# A minibinder against a Clostridiales ferritin family protein

The target was a ferritin family protein from a Clostridiales bacterium, possibly a single domain of it. Its site was mostly helical and mixed hydrophobic side chains with charged ones. The starting binder had 76 residues. All structures and binding effects described here were computed, not measured.

Target: MGIQNYSYEDVVEYAVLIEQRGIKLYTRAAEGTKNEPARNILLHLAEQERKHEEYFLKLKENVHTGGSRKVDVEDETIGYLSALAKSEIFPDSEDSFQERFKTLKDVVDFGKQAEKDSILFYNELITLGWDERTKDILRAIIREEKKHLVQLAELNELIAERDIYY

Starting binder: GPRLISKKEMLEFFKKNFGQYLTEEEIKMVEKIIEQYYRENGEDGEYVEVEDEGQLQDVAFAILRGFLEWRRRERQ

In silico complex, binder last:
């Protein structure tokens, strides 16, 4: 039906999953490349996503120890959040990863989509009755995700001009 | 902690991350963009303070953005 009782812990877990997806992408791409500048950029992006994961893990712990609060939210909204958090299944093996991500551009394109999904997710998440302190932190995270999207787009533009030599 | 990054250090860092995608002429243009960035954002136009490696990367991307904007304009 239309509305169900979900805990804040449930929705924070989706935020953890989204951040873990980004960390996994950037870390695996950095480990797989022999291009030192690309590795440095990918490791930096992974570290930024790791800071977000740390925040959400602490937020999850805080909502758990403070007693489970319930969120009055539509089933469609929970489904939307779930779909965004699980929108792409990462390759489980080195062979699957190499088959999916053959070029740096493949990784950048995937990362851009992941950042877009994160921005959509957090824009929906922020509406769920958080206090203003939590909303301010969510706004800062959204700002950082937008920065990552722009940086990936800029890197993609730079790479596209020099593809012949790489 | 916080570090003061000179224009020369910034150029070296920029080239480490992006240099393989640029010609020597394009690197010279990046030098001019770094000079402008430092005049607008730096300590006496000589140094930019960064808190960590991430902020250093963010500055390098801001310089890249300026370079890409210049290059797009040259091709119109």
């Amino acid at each position: 039906m239309g509305i169900q009782n979900y805990s804040y812990e449930d929705v924070v877990e989706y935020a953890v999953l989204i951040e873990q997806r980004g960390i996994k992408l950037y870390t695996r791409a950095a480990e797989g490349t022999k291009n030192e500048p690309a590795r440095n950029i990918l490791l930096h992006l992974a570290e930024q996503e790791r800071k977000h994961e740390e925040y959400f893990l602490k937020l999850k712990e805080n909502v758990h120890t403070g007693g489970s609060r319930k969120v009055d939210v539509e089933d469609e909204t929970i489904g939307y959040l779930s779909a965004l958090a699980k929108s792409e299944i990462f390759p489980d093996s080195e062979d699957s990863f190499q088959e999916r991500f053959k070029t740096l551009k493949d990784v950048v394109d995937f990362g851009k989509q992941a950042e877009k999904d994160s921005i959509l997710f957090y824009n929906e998440l922020i509406t769920l009755g958080w206090d203003e302190r939590t909303k301010d932190i969510l706004r800062a995270i959204i700002r950082e995700e937008k920065k990552h999207l722009v940086q990936l787009a800029e890197l993609n533009e730079l790479i596209a001009e020099r593809d012949i030599y790489y | 902690g916080p570090r003061l990054i000179s224009k020369k250090e910034m150029l070296e860092f920029f080239k480490k991350n992006f240099g393989q995608y640029l010609t020597e002429e394009e690197i010279k243009m990046v030098e001019k963009i770094i000079e402008q960035y430092y005049r607008e954002n730096g300590e006496d136009g000589e140094y930019v303070e960064v808190e960590d490696e991430g902020q250093l990367q963010d500055v390098a991307f801001a310089i890249l953005r300026g370079f890409l904007e210049w290059r797009r304009r040259e091709r119109q």

The binder's helix 1 and the following loop placed F18, Y21 and L22 against target L158, with F18 also reaching I41. Its helix 3 ran from target H44 past K147, Q151, E154 and E157 to E161. Each variant was made from the best design so far, the current lead, and compared with it.

## L68S

Per the model, binding after L68S fell far below that of the starting binder. Binder L68, in helix 3, had packed against target E154 and E157, whose side chains offer nonpolar stems beneath their charged tips. Serine was probably too small and polar to cover them. No reliable pose emerged, and the starting design remained the lead.

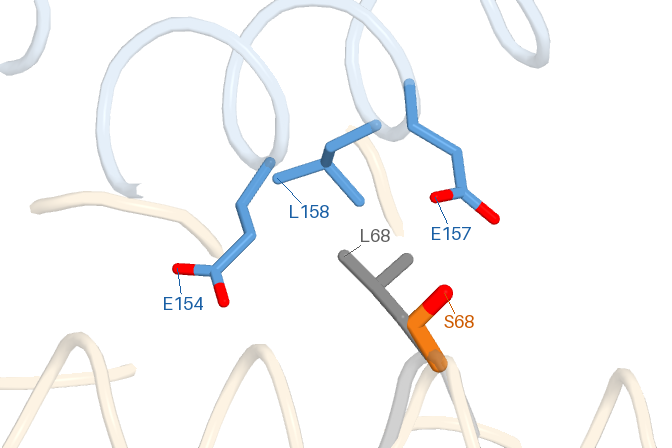
L68S overlaid on the lead's pose near target E154, E157 and L158, with the old side chain gray, the new one orange and target residues blue. Each close-up shows one of several predicted models, with close polar atoms joined by dashes; a bond that most other predictions lack is treated as absent in the text.

## T23S and Q57R

The binder was altered by T23S and Q57R, and its predicted grip tightened. In helix 3, R57 lay against target H44 as glutamine had, perhaps offering the ring a broader surface. Loop residue 23 gave up a marginal contact with target R162, while binder F18 and F61 lost their packing on target I41. These contacts did not explain the gain. Both mutations were carried forward.

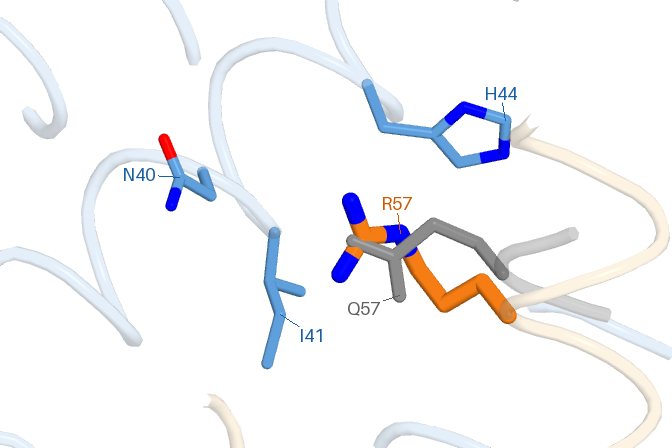
Q57R beside target N40, I41 and H44.

## Q20H, Y21Q, L68W and R71Y

With Q20H, Y21Q, L68W and R71Y in place, the binder was predicted to bind far more loosely. In the lead, Q20 had hydrogen-bonded to target N35, Y21 had covered L158, I159 and I164, and R71 had bonded to the backbone of E157. Glutamine offered less hydrophobic surface than tyrosine, and tryptophan may have crowded position 68. Without a dependable pose, the causes could not be separated.

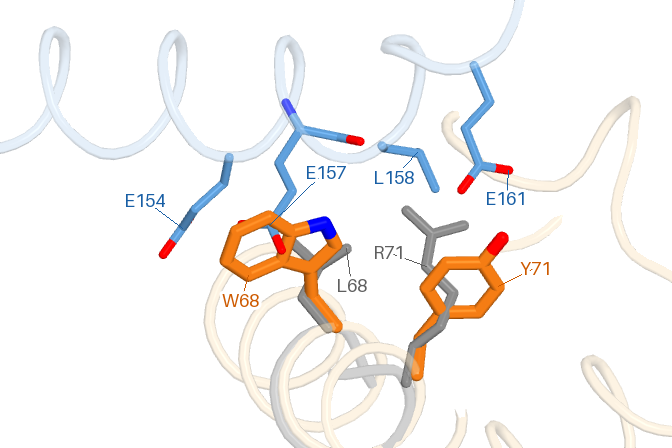
L68W and R71Y overlaid on the lead's pose near target E154, E157, L158 and E161.

## L64I

Modelled binding after L64I dropped steeply against the current lead, and the complex could not be placed with confidence. Binder L64, in helix 3, had rested on target E154 and L158. Isoleucine has the same volume but branches nearer the backbone, a shape this particular lead may not have accommodated.

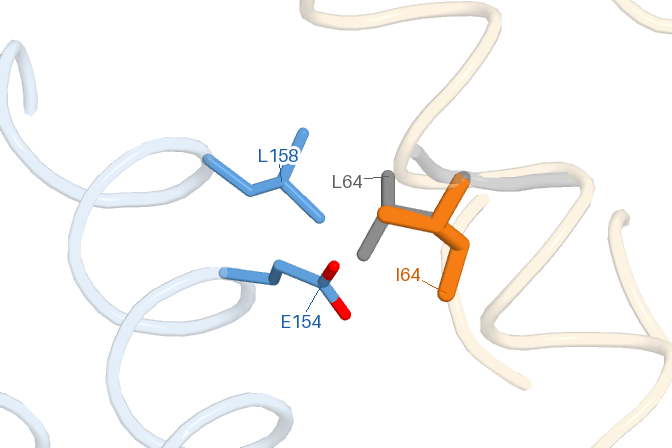
L64I overlaid on the lead's pose near target E154 and L158.

## G54H, D58Q, L64R and R72F

G54H, D58Q, L64R and R72F together greatly loosened the predicted grip, leaving no trustworthy pose. Binder D58 had formed a salt bridge with target K147, and binder R72 another with target E157; neutral replacements could keep neither. The variant also put a charge where L64 had met target L158, and a ring where G54 had grazed target H44. Any of these could have contributed.

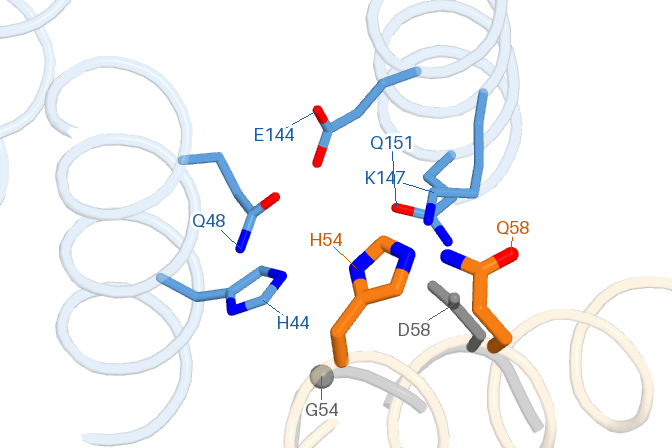
D58Q and G54H overlaid on the lead's pose near target H44, Q48, K147 and Q151.

## Y21L, L22M, F61G and R71N

Once Y21L, L22M, F61G and R71N were introduced, the binder was expected to hold the target much more weakly. Its pose was unresolved. Binder Y21 and L22 had shared target L158, F61 had lain on Q151, and R71 had reached the backbone of E157. Losing two aromatic rings plausibly thinned the packing, and glycine may also have destabilized helix 3.

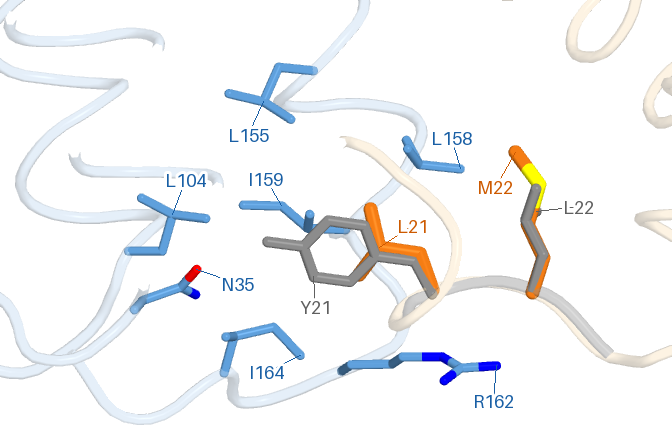
Y21L and L22M overlaid on the lead's pose near target L158, I159, R162 and I164.

## Q20K, F61L, L64M and L68V

Computed binding after Q20K, F61L, L64M and L68V moved sharply downward, with no credible pose. The helix 3 substitutions stayed hydrophobic but reshaped the face that had met target Q151, E154, E157 and L158, suggesting that hydrophobicity alone was insufficient. However, lysine also replaced the binder amide that had bonded to target N35.

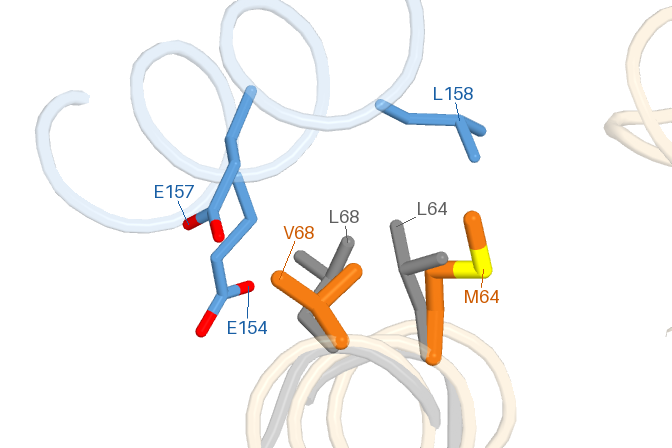
L68V and L64M overlaid on the lead's pose near target E154, E157 and L158.

## Q55E

The binder was altered by Q55E, and its predicted grip stayed about as it was. Neither side chain at this helix 3 position made a lasting contact with the target, so the new charge apparently had little to attract or repel. The current lead was kept.

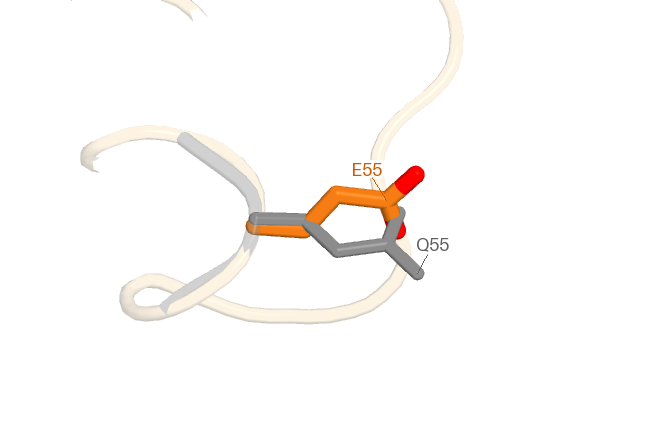
Q55E, with no target residue near enough to draw.

## R57Q and R72I

Carrying R57Q and R72I, the binder was predicted to bind far more loosely. It adopted a different pose, in which residue 57 left target H44 and residue 72 traded its salt bridge with target E157 for packing on N123. Because the starting binder had occupied the original site with Q57, the loss of R72 was the likelier cause.

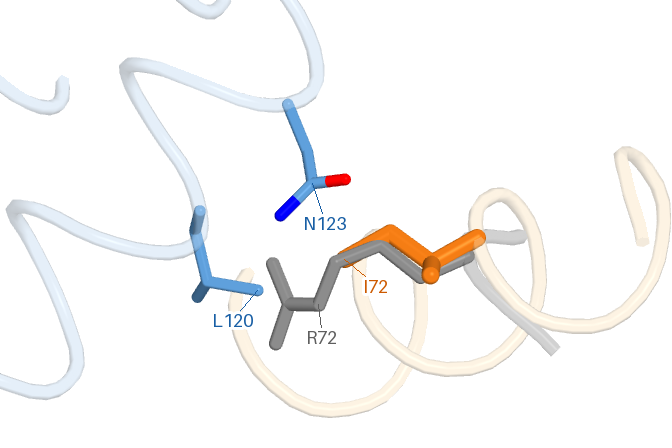
R72I near target L120 and N123, with the lead overlaid on the variant's pose.

## Y21F, L64V, R65Y and R75H

Per the model, Y21F, L64V, R65Y and R75H lowered binding by a wide margin. Binder R65 and R75 had paired with target E154 and E161, and neither tyrosine nor a mostly neutral histidine was likely to substitute. Positions 21 and 64, both contacting target L158, also shrank. No firm pose was available to distinguish these effects.

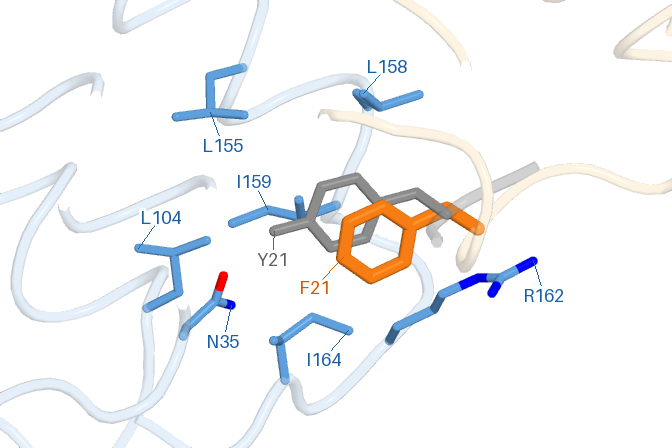
Y21F overlaid on the lead's pose near target L158, I159, R162 and I164.

## K16R, M29Q, Q55E and R57F

K16R, M29Q, Q55E and R57F together tightened the modelled grip. Binder F57 packed on target I41 as well as H44, a pairing suited to a flat, nonpolar ring. Elsewhere, binder F18 regained target I41, Q20 settled against P37, and D52 formed a salt bridge with K51. Binder residue 16 still only brushed the target, and residues 29 and 55 made no steady contact. F57 was thus a plausible contributor, though never tested alone. All four mutations entered the new lead.

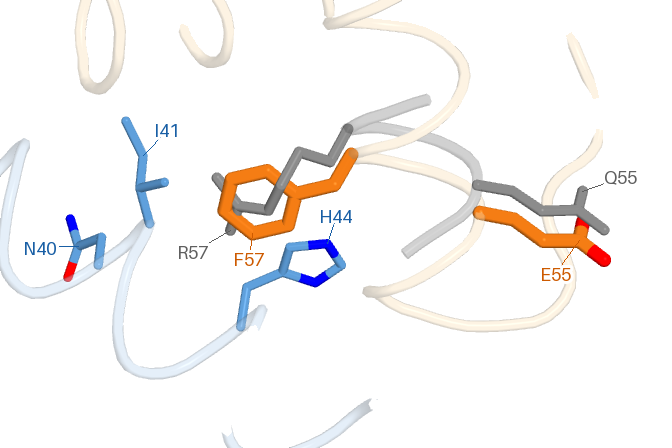
R57F and Q55E, with target N40, I41 and H44.

## Y21F and R72V

With Y21F and R72V, the binder was expected to bind much more weakly than the current lead. Binder F21 kept the tyrosine's packing on target L158, I159 and R162 and added L104, whereas V72 scarcely reached target E157. The broken salt bridge was the more evident loss, although a role for the tyrosine hydroxyl could not be excluded.

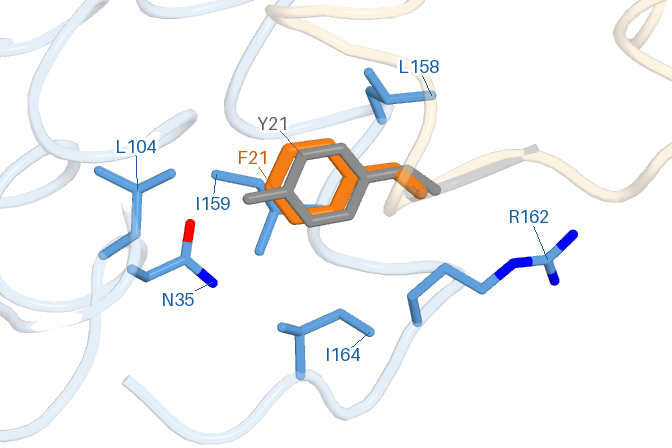
Y21F among target L104, L158, I159 and R162.

## M10I, N17H, E53Q and F57Y

Predicted binding after M10I, N17H, E53Q and F57Y moved neither up nor down appreciably. Binder Y57 preserved the ring's packing and hydrogen-bonded to the backbone of target N40, while H17 in helix 1 packed on target I41. Binder Q20 and L22, however, lost their packing on target P37 and L158, respectively; residues 10 and 53 stayed clear. Gains and losses may have cancelled, and the lead was unchanged.

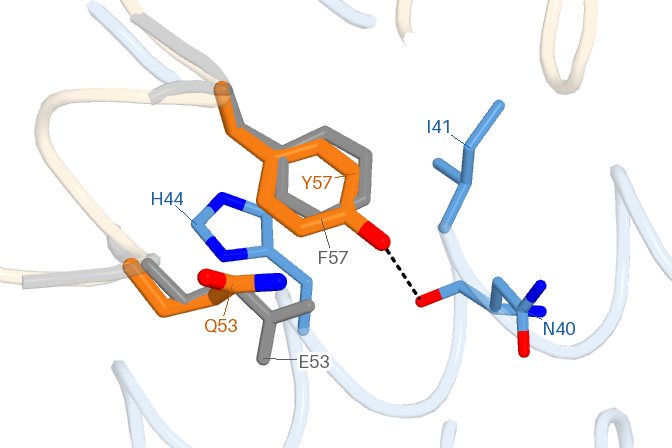
F57Y and E53Q, with target N40, I41 and H44.

## L64Y and R65F

The binder was altered by L64Y and R65F, and its computed grip loosened greatly. In a different pose, binder Y64 lay on target P37 instead of E154 and L158. Binder F65 packed on target E154, E157 and L158 but could not reproduce the arginine's salt bridge. Added bulk and lost charge may both have displaced helix 3.

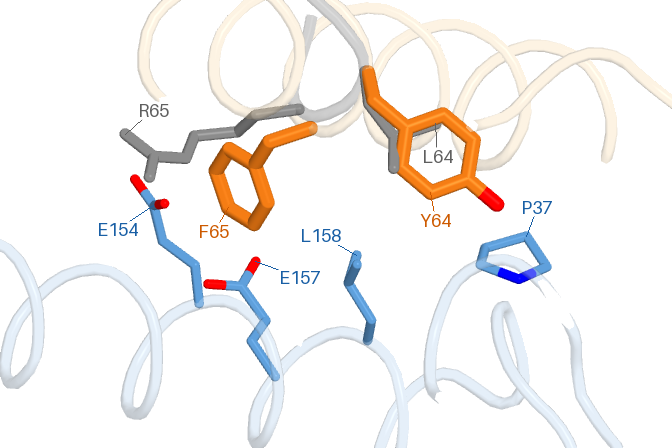
R65F and L64Y near target P37, E154, E157 and L158, with the lead overlaid on the variant's pose.

## L64I

Once L64I was made in the lead containing F57, the binder was predicted to bind more tightly. Binder I64 kept target L158 but released E154. Around it, binder F67 joined the packing on L158, N17 hydrogen-bonded to target N40, and L22 gained a backbone hydrogen bond with target R162, while R71 stopped packing on target E161.

The same mutation had fared far worse before K16R, M29Q, Q55E and R57F were present. Those changes may have seated the binder so that the branched side chain fitted, though the contacts did not establish how. This time L64I was carried forward.

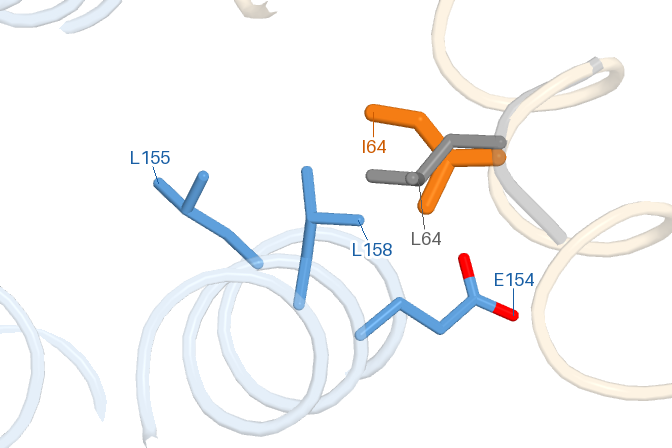
L64I beside target E154, L155 and L158.

## Y21A, L22Q, D58E and L68I

Modelled binding after Y21A, L22Q, D58E and L68I fell steeply, and no convincing pose remained. Binder residues 21, 22 and 68 had all covered target L158, and became smaller, polar and differently branched, respectively. D58E kept its charge but lengthened the side chain that had met target K147 and Q151. Disrupted packing around L158 was a plausible cause.

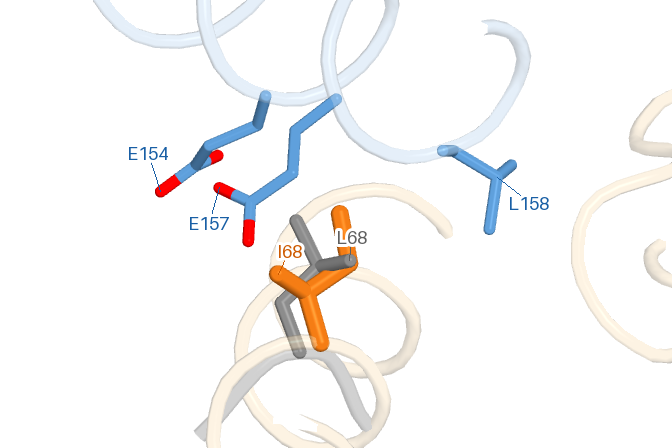
L68I overlaid on the lead's pose near target E154, E157 and L158.

## G54D and F57I

G54D and F57I loosened the predicted grip considerably. Locally little seemed amiss: binder I57 still packed on target I41 and H44, and D54 hydrogen-bonded to H44. Yet the pose shifted, and binder Q20, Y21 and L22 lost contacts with target N35, L158 and R162, respectively. Adding a side chain at 54 or removing the ring at 57 may have tilted the binder at the expense of these distant contacts.

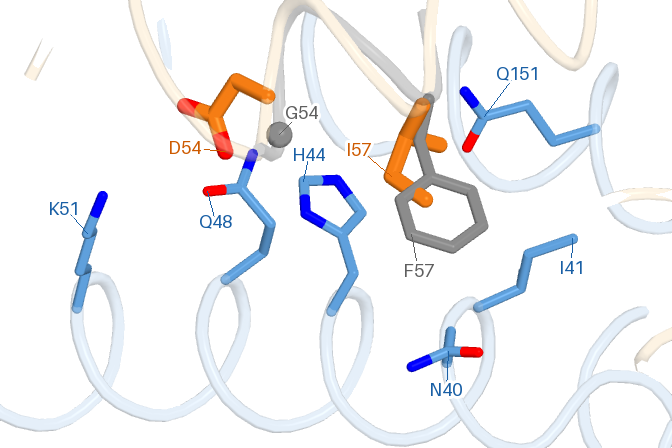
F57I and G54D near target N40, I41, H44 and Q48.

## L22E

With L22E, the binder was predicted to bind far more loosely. The loop glutamate formed a salt bridge with target R162 but gave up the leucine's backbone hydrogen bond there and its packing on target L158. Binder F18 also lost target L155 and L158, Q20 lost N35, and R71 came close to the like-charged R162. New packing by binder F61 and R72 did not compensate. An exposed ion pair was apparently a poor exchange for hydrophobic cover.

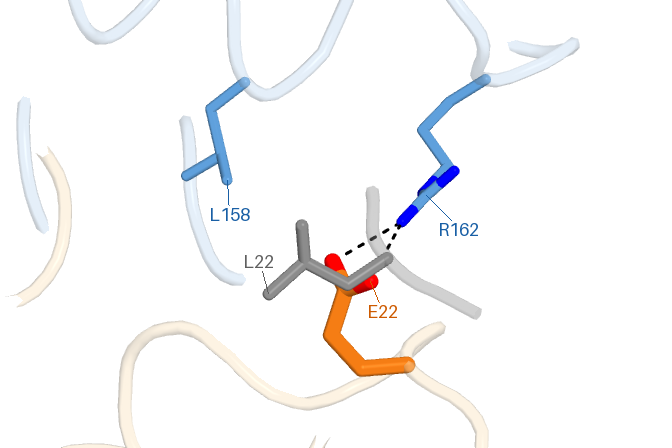
L22E beside target L158 and R162.

## What the target asked of a binder

The best design overall carried K16R, T23S, M29Q, Q55E, Q57F and L64I relative to the start. It was predicted to bind far better, with a confidently modelled interface.

Final binder: GPRLISKKEMLEFFKRNFGQYLSEEEIKQVEKIIEQYYRENGEDGEYVEVEDEGELFDVAFAIIRGFLEWRRRERQ

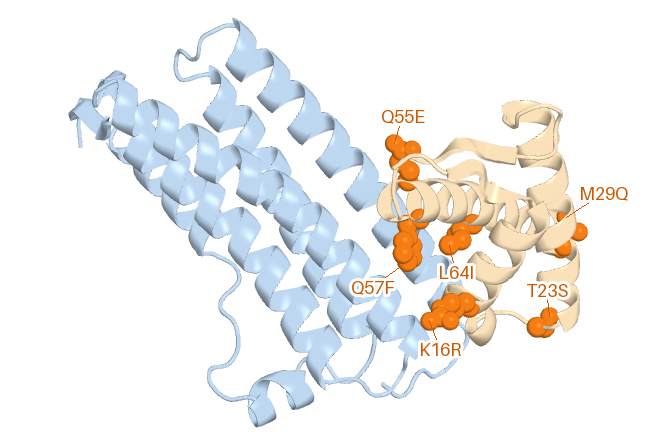
The final complex, with the target pale blue, the binder pale orange and side chains that differ from the start as orange spheres.

The predictions favored a hydrophobic cluster around target L158, supplied by binder F18, Y21, L22, I64, F67 and L68. Single mutations argued most directly against a charge at 22 or a small polar residue at 68. Position 64 suited leucine or isoleucine, depending on the rest of the binder. Near target I41 and H44, designs did best with an aromatic ring at binder position 57 and glycine retained at 54, although neither was tested in isolation.

Around this core, the models favored complementary charges: binder R65, R72, R71 and R75 against target E154, E157 and E161, and binder D52 and D58 against target K51 and K147. Binder N17 and Q20 supplied amide hydrogen bonds to target N40 and N35. Every variant that removed one of those arginines fared far worse, though always alongside other mutations. The changes to avoid, by these predictions, were stripping such charges, thinning the cover over L158, and buying a new local contact at the cost of the overall fit.